# Substitutions in an antibody Fv against DsbD

The target is the thioredoxin domain of the thiol:disulfide interchange protein DsbD from *Shigella dysenteriae* serotype 1.

Target sequence: WAFGATHTAQTQTHLNFTQIKTVDELNQALVEAKGKPVMLDLYADWCVACKEFEKYTFSDPQVQKALADTVLLQANVTANDAQDVALLKHLNVLGLPTILFFDGQGQEHPQARVTGFMDAETFSAHLRDRQP

Starting Fv, numbered sequentially along each chain: VH: QVQLVQSGAEVKKPGSSVKVSCKASGYSFTFNEVNWVRQAPGQGLEYLGIINPFSGFTNYNEKFKGRVTITADKSTSTAYMELSSLRSEDTAVYYCARLVQSPPGGFYSEYVWGQGTMVTVSS VL: DVVMTQSPLSLPVTLGQPASISCRSSQSLKSKYGNTLLYWFQQRPGQSPRRLIYQGSKLDSGVPDRFSGSGSGTDFTLKISRVEAEDVGVYYCMQILETPLTFGQGTKLEIK

All structures and outcomes here are a model's predictions, plausible but untested by experiment.

## Variant 1

What do heavy-chain F57Y and light-chain Y33H do to the starting design?

They are predicted to strengthen binding, and this variant becomes the reference. Light-chain H33 still lies against target Y43 but trades a hydrogen bond to Q74 for bonds to D45 and N76. Heavy-chain Y57 keeps the contact with target F117. The smaller histidine may suit this polar patch, though neither substitution is tested alone.

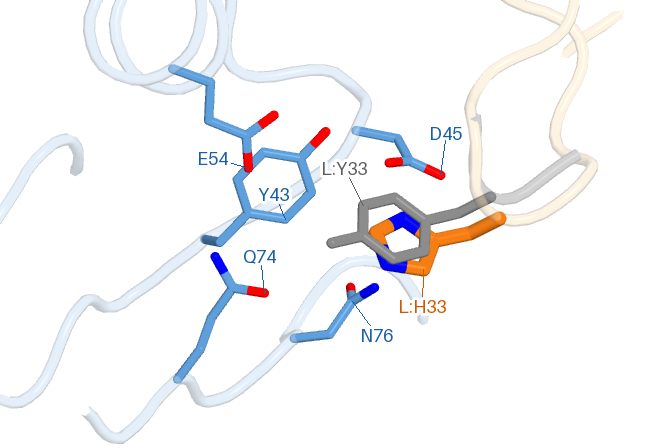
Light-chain Y33H near target Y43, D45, Q74 and N76, with the old side chain gray, the new orange and the target blue. These views use one predicted model apiece and draw its polar contacts as dashes; the text follows the consensus of the predictions, so the two can differ.

## Variant 2

How do light-chain N35T and L97Q fare?

The variant ranks worse. T35 still bonds to target D45, and position 97 still grazes target K51. The cost may be indirect: light-chain H33 and T99 lose hydrogen bonds to target N76 and E52.

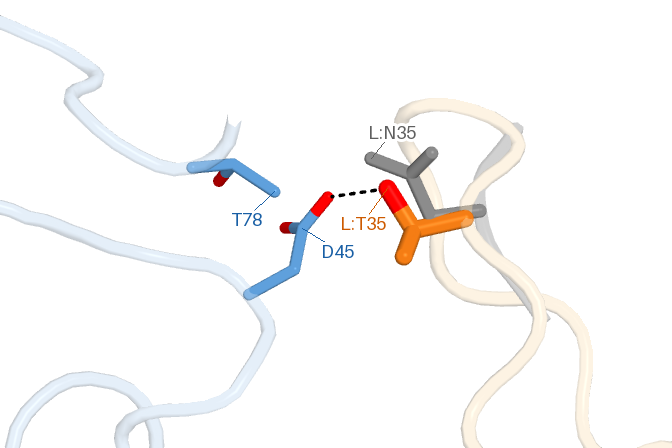
Light-chain N35T beside target D45 and T78.

## Variant 3

What follows from heavy-chain L99P, P104D and Y108G with light-chain N35S?

The set is predicted to be harmless, and the reference stays. The Fv shifts: heavy-chain position 108 gives up packing against target W46 and L96 for backbone bonds to N80. Heavy-chain P99 now meets target W46, perhaps compensating, and light-chain S35 keeps the bond to target D45.

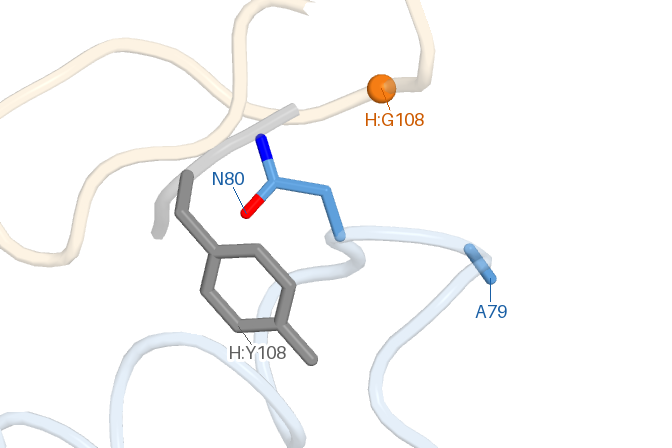
Heavy-chain Y108G near target A79 and N80, with the old binder overlaid on the new pose.

## Variant 4

What happens with heavy-chain S55L and Y108M?

They are predicted to weaken binding greatly. L55 remains peripheral, while M108 loses the tyrosine's hold on target W46 and L96, and the pose moves. Unlike glycine in variant 3, methionine makes no steady contact in exchange, which may contribute.

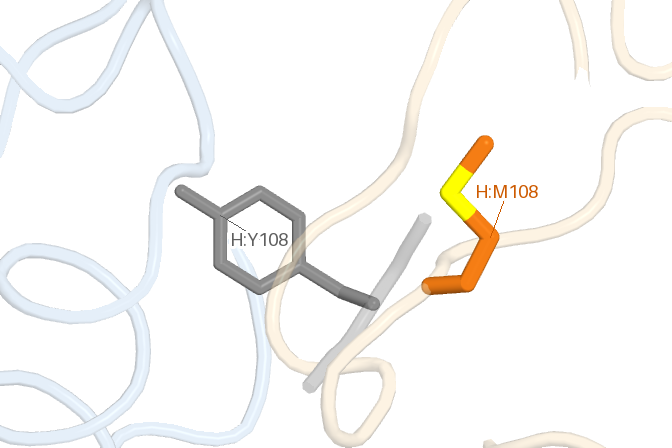
Heavy-chain Y108M, with the old binder overlaid on the new pose and no target residue close enough to draw.

## Variant 5

How do heavy-chain F31I and light-chain Q55H compare with the reference?

The pair is predicted to be harmful. Heavy-chain I31 retains target L94 but loses T115, while light-chain H55 gains target W46 as heavy-chain Y108 loses it. Isoleucine may lack the reach of the phenylalanine ring.

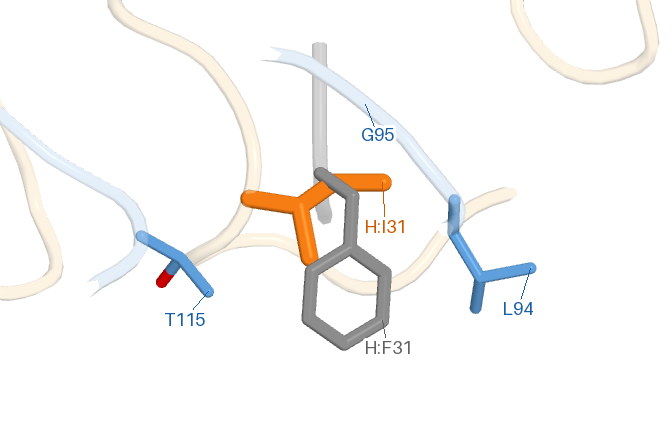
Heavy-chain F31I beside target L94, G95 and T115.

## Variant 6

What comes of heavy-chain N52D, L99P, Y108G and S109P?

This combination ranks worse. In a shifted pose, D52 bonds to the backbone of target F117 and P99 meets target W46, but G108 and P109 only brush the loop around target N80. Light-chain S31 also lets go of target D45, so the losses may outweigh the gains.

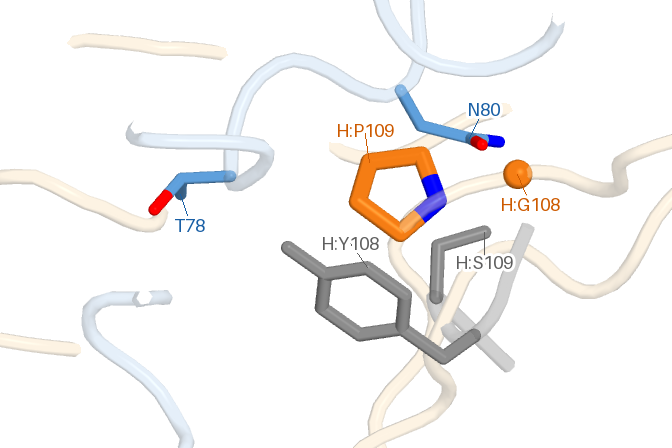
Heavy-chain Y108G and S109P near target T78 and N80, with the old binder overlaid on the new pose.

## Variant 7

What is the effect of heavy-chain Y57L with light-chain I96E?

It is predicted to be very harmful. In the reference, heavy-chain Y57 rests on target F117, and light-chain I96 on target W46. The variant cannot be placed reliably, so its contacts offer no explanation. Burying a charge in place of isoleucine is one possible cost.

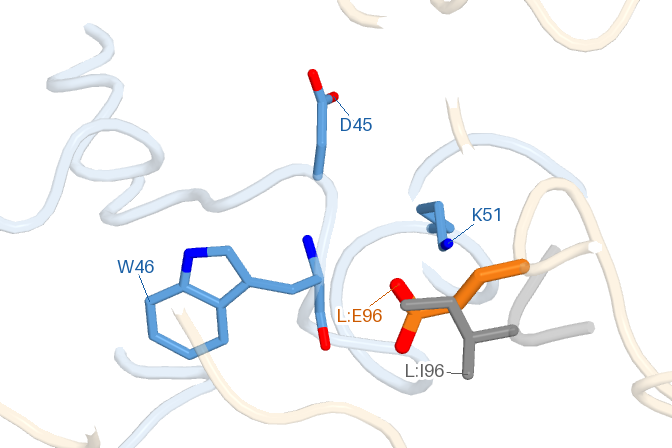
Light-chain I96E with target D45, W46 and K51.

## Variant 8

Where do heavy-chain F31I and G105T with light-chain S31R and K32Y rank?

They rank far worse. Light-chain R31 loses the hydrogen bond to target D45, and light-chain Y32 exchanges a salt bridge with target E54 for packing there and a bond to H14. Heavy-chain I31 only skims target L94, and the pose shifts. Losing partners for both acidic residues plausibly adds to the cost.

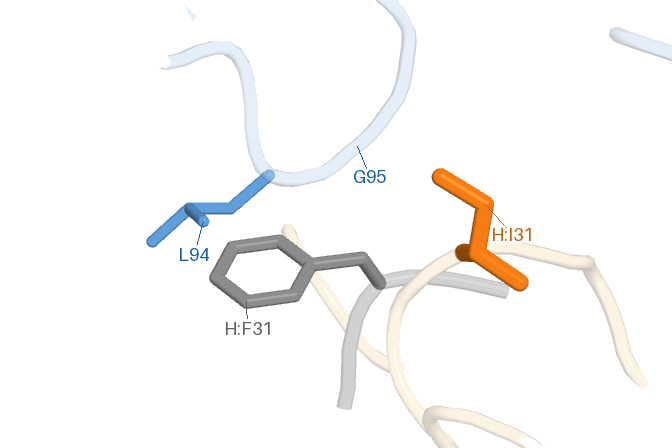
Heavy-chain F31I near target L94 and G95, with the old binder overlaid on the new pose.

## Variant 9

What if heavy-chain N52D is paired with light-chain N35T?

The pair is predicted to weaken binding. D52 bonds to the backbone of target F117 and T35 holds target D45, but the Fv moves, and heavy-chain S102 and Y108 leave target W46. Both substitutions appeared in earlier setbacks, so either could be responsible.

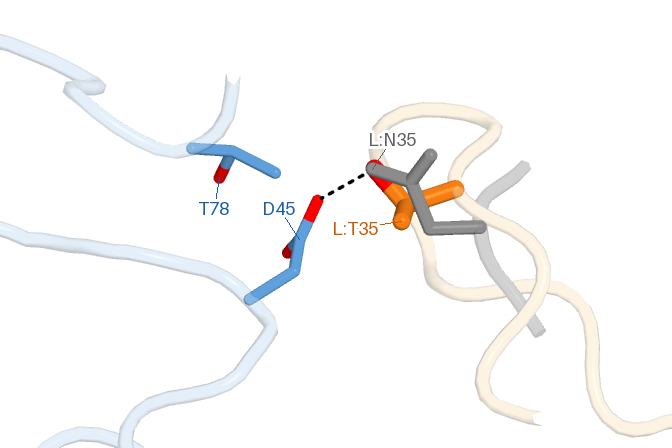
Light-chain N35T next to target D45 and T78.

## Variant 10

What do heavy-chain S102H and Y108V change?

They are predicted to be harmless, leaving the reference in place. V108 makes no lasting contact, but H102 stays on target W46 and heavy-chain Q101 joins it. The tyrosine seems dispensable when neighbors cover that tryptophan and the pose holds.

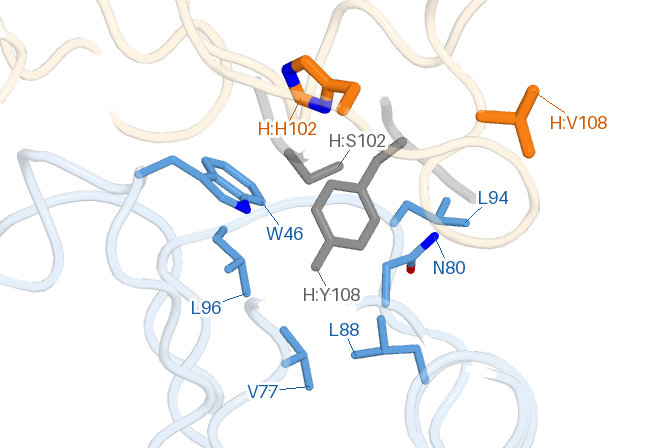
Heavy-chain Y108V and S102H around target W46, N80 and L96.

## Variant 11

How does the reference respond to heavy-chain G105Y and F107W?

The variant ranks about the same and is not kept. W107 adds target K89 and N92 to existing contacts with L88, V93 and L94, while Y105 hardly engages target N80. Extra aromatic bulk here brings no evident benefit.

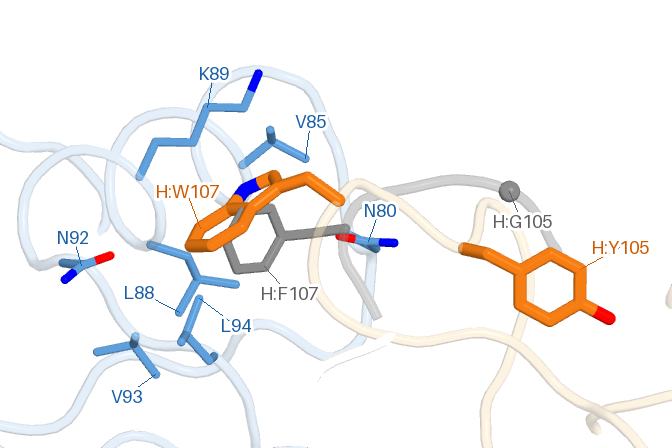
Heavy-chain F107W and G105Y near target N80, L88, K89, N92 and L94.

## Variant 12

What results from heavy-chain N32G, L99P, Y108G and S109P?

The set is predicted to be slightly helpful and becomes the reference. The pose shifts, with P99 against target W46 and P109 against target A79, while G108 gives up the tyrosine's packing. G32 loses the bond to the backbone of target L94, but heavy-chain T30 takes it over. Variant 6 shares the other three substitutions, so the difference lies in gaining G32, keeping heavy-chain N52, or both.

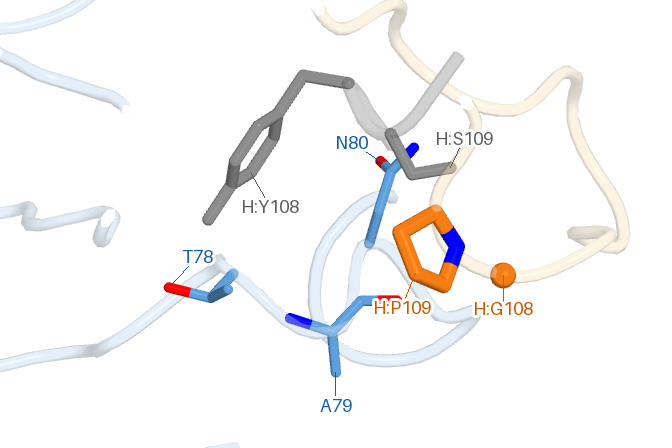
Heavy-chain Y108G and S109P near target T78, A79 and N80, with the old binder overlaid on the new pose.

## Variant 13

How do heavy-chain Q101S and light-chain I96R fare?

They rank worse. Light-chain R96 reaches target W46 but loses isoleucine's contacts with D45 and K51, and brings a positive charge near that lysine. Repulsion is a plausible cause, since heavy-chain position 101 makes little contact before or after.

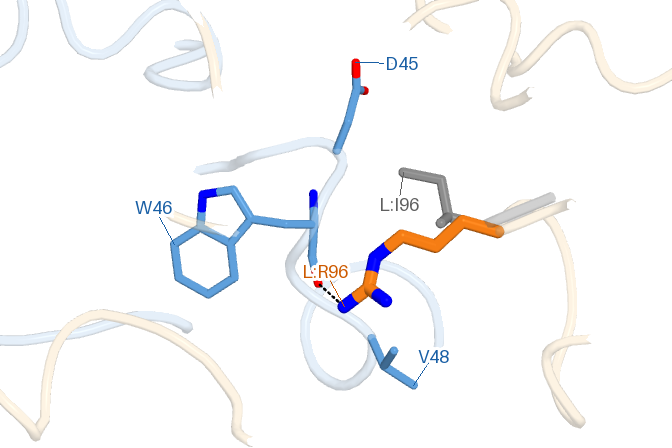
Light-chain I96R beside target D45, W46 and V48.

## Variant 14

What happens with heavy-chain S28A and Q101L?

They are predicted to be harmless, and the reference stands. Position 28 is marginal either way. L101 nestles against target W46, V77, L88 and L96, but heavy-chain F31 loses W46 and L88, suggesting that the two side chains compete for one hydrophobic surface.

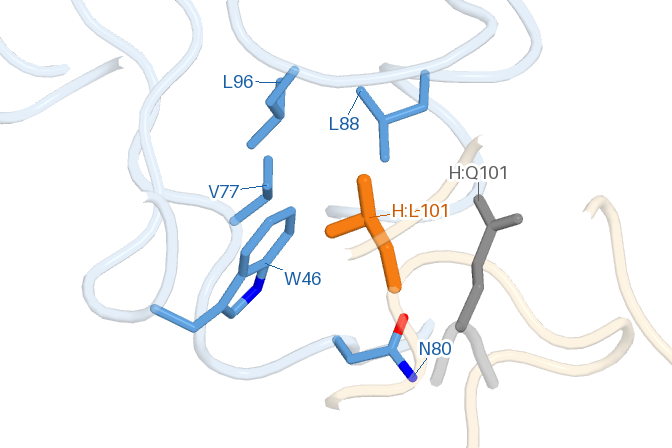
Heavy-chain Q101L among target W46, V77, N80, L88 and L96.

## Variant 15

What do heavy-chain G32M and I50N do?

They are predicted to weaken binding sharply. Polar N50 largely loses isoleucine's contact with target V48. M32 presses on target W46, apparently crowding its neighbors: heavy-chain F31 leaves target W46 and L88, and heavy-chain T30 loses its bond to target L94. Either substitution could dominate.

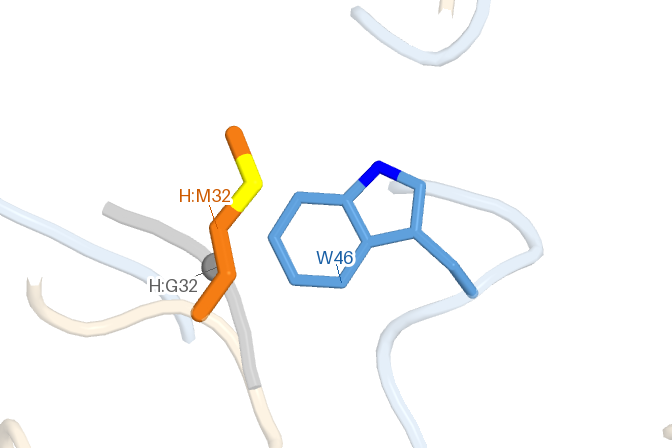
Heavy-chain G32M against target W46.

## Variant 16

What follows from heavy-chain G105N with light-chain N35S?

The pair is predicted to be helpful and becomes the reference. Light-chain S35 bonds to target D45, which asparagine only grazed in this pose. Heavy-chain N105 has no stable contact, but heavy-chain F31 gains target V93 and L94. Serine's short hydroxyl group may fit the aspartate better, though an indirect effect of N105 remains possible.

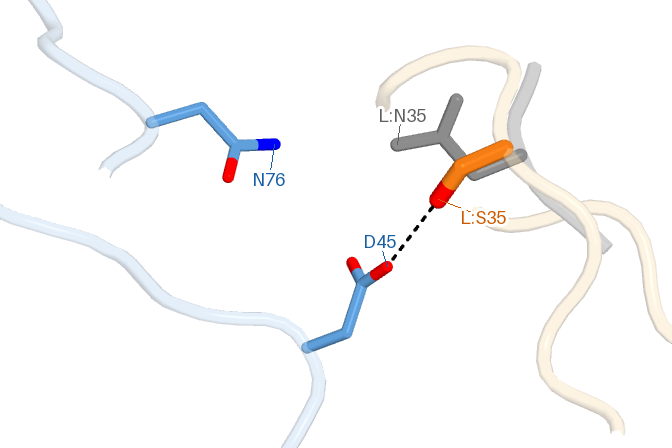
Light-chain N35S beside target D45 and N76.

## Variant 17

Where do heavy-chain F31L and V100L with light-chain S35N and Q55D rank?

They rank worse. Heavy-chain L31 keeps only target L88 and G95 from phenylalanine's broad patch. Light-chain D55 replaces a hydrogen bond to target D45 with a nearby like charge. These costs seem to outweigh a new backbone bond from heavy-chain L100 to target N80, even though light-chain N35 still bonds to target D45.

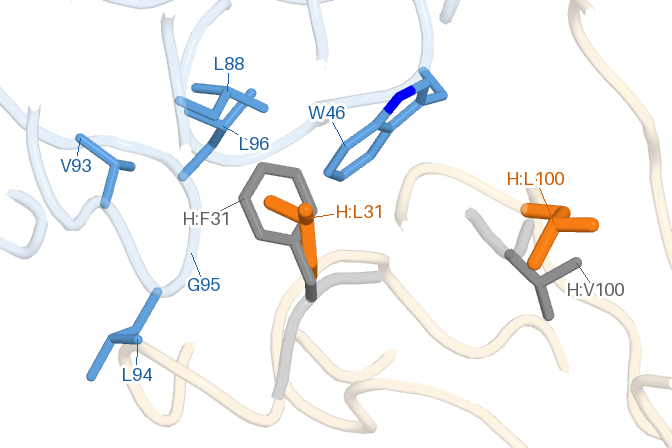
Heavy-chain F31L and V100L near target W46, L88, L94 and G95.

## The resulting design and what the target favors

Variant 16 is the best overall and ranks far better than the start, with a confidently predicted interface. It carries heavy-chain N32G, F57Y, L99P, G105N, Y108G and S109P, plus light-chain Y33H and N35S.

Final sequence: VH: QVQLVQSGAEVKKPGSSVKVSCKASGYSFTFGEVNWVRQAPGQGLEYLGIINPFSGYTNYNEKFKGRVTITADKSTSTAYMELSSLRSEDTAVYYCARPVQSPPNGFGPEYVWGQGTMVTVSS VL: DVVMTQSPLSLPVTLGQPASISCRSSQSLKSKHGSTLLYWFQQRPGQSPRRLIYQGSKLDSGVPDRFSGSGSGTDFTLKISRVEAEDVGVYYCMQILETPLTFGQGTKLEIK

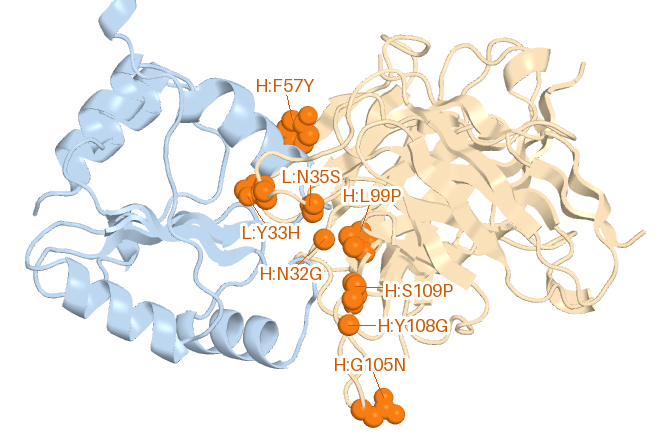
The final complex, with the target pale blue, the binder pale orange and the side chains that differ from the start as orange spheres.

Because substitutions always come in groups, preferences at single positions are inferences. On the heavy chain, the predictions favor aromatic F31 across target W46, L88 and V93 to L96, with F54 alongside, and hydrophobic I50 and aromatic Y57 over target V48. Polar heavy-chain T30, E33 and N52 bond to the target's backbone. Compact heavy-chain residues work as a set: G32 leaves room, P99 meets target W46, and G108 and P109 fit target N80 and A79.

On the light chain, the predictions favor neutral hydrogen-bond donors, S35 and Q55, at target D45, along with H33 beside target Y43 and uncharged I96 near target K51.

They disfavor aliphatic replacements for heavy-chain F31, bulk at heavy-chain 32, a polar residue at heavy-chain 50 and aspartate at heavy-chain 52. On the light chain, they argue against threonine at 35, an acid at 55 and either charge at 96.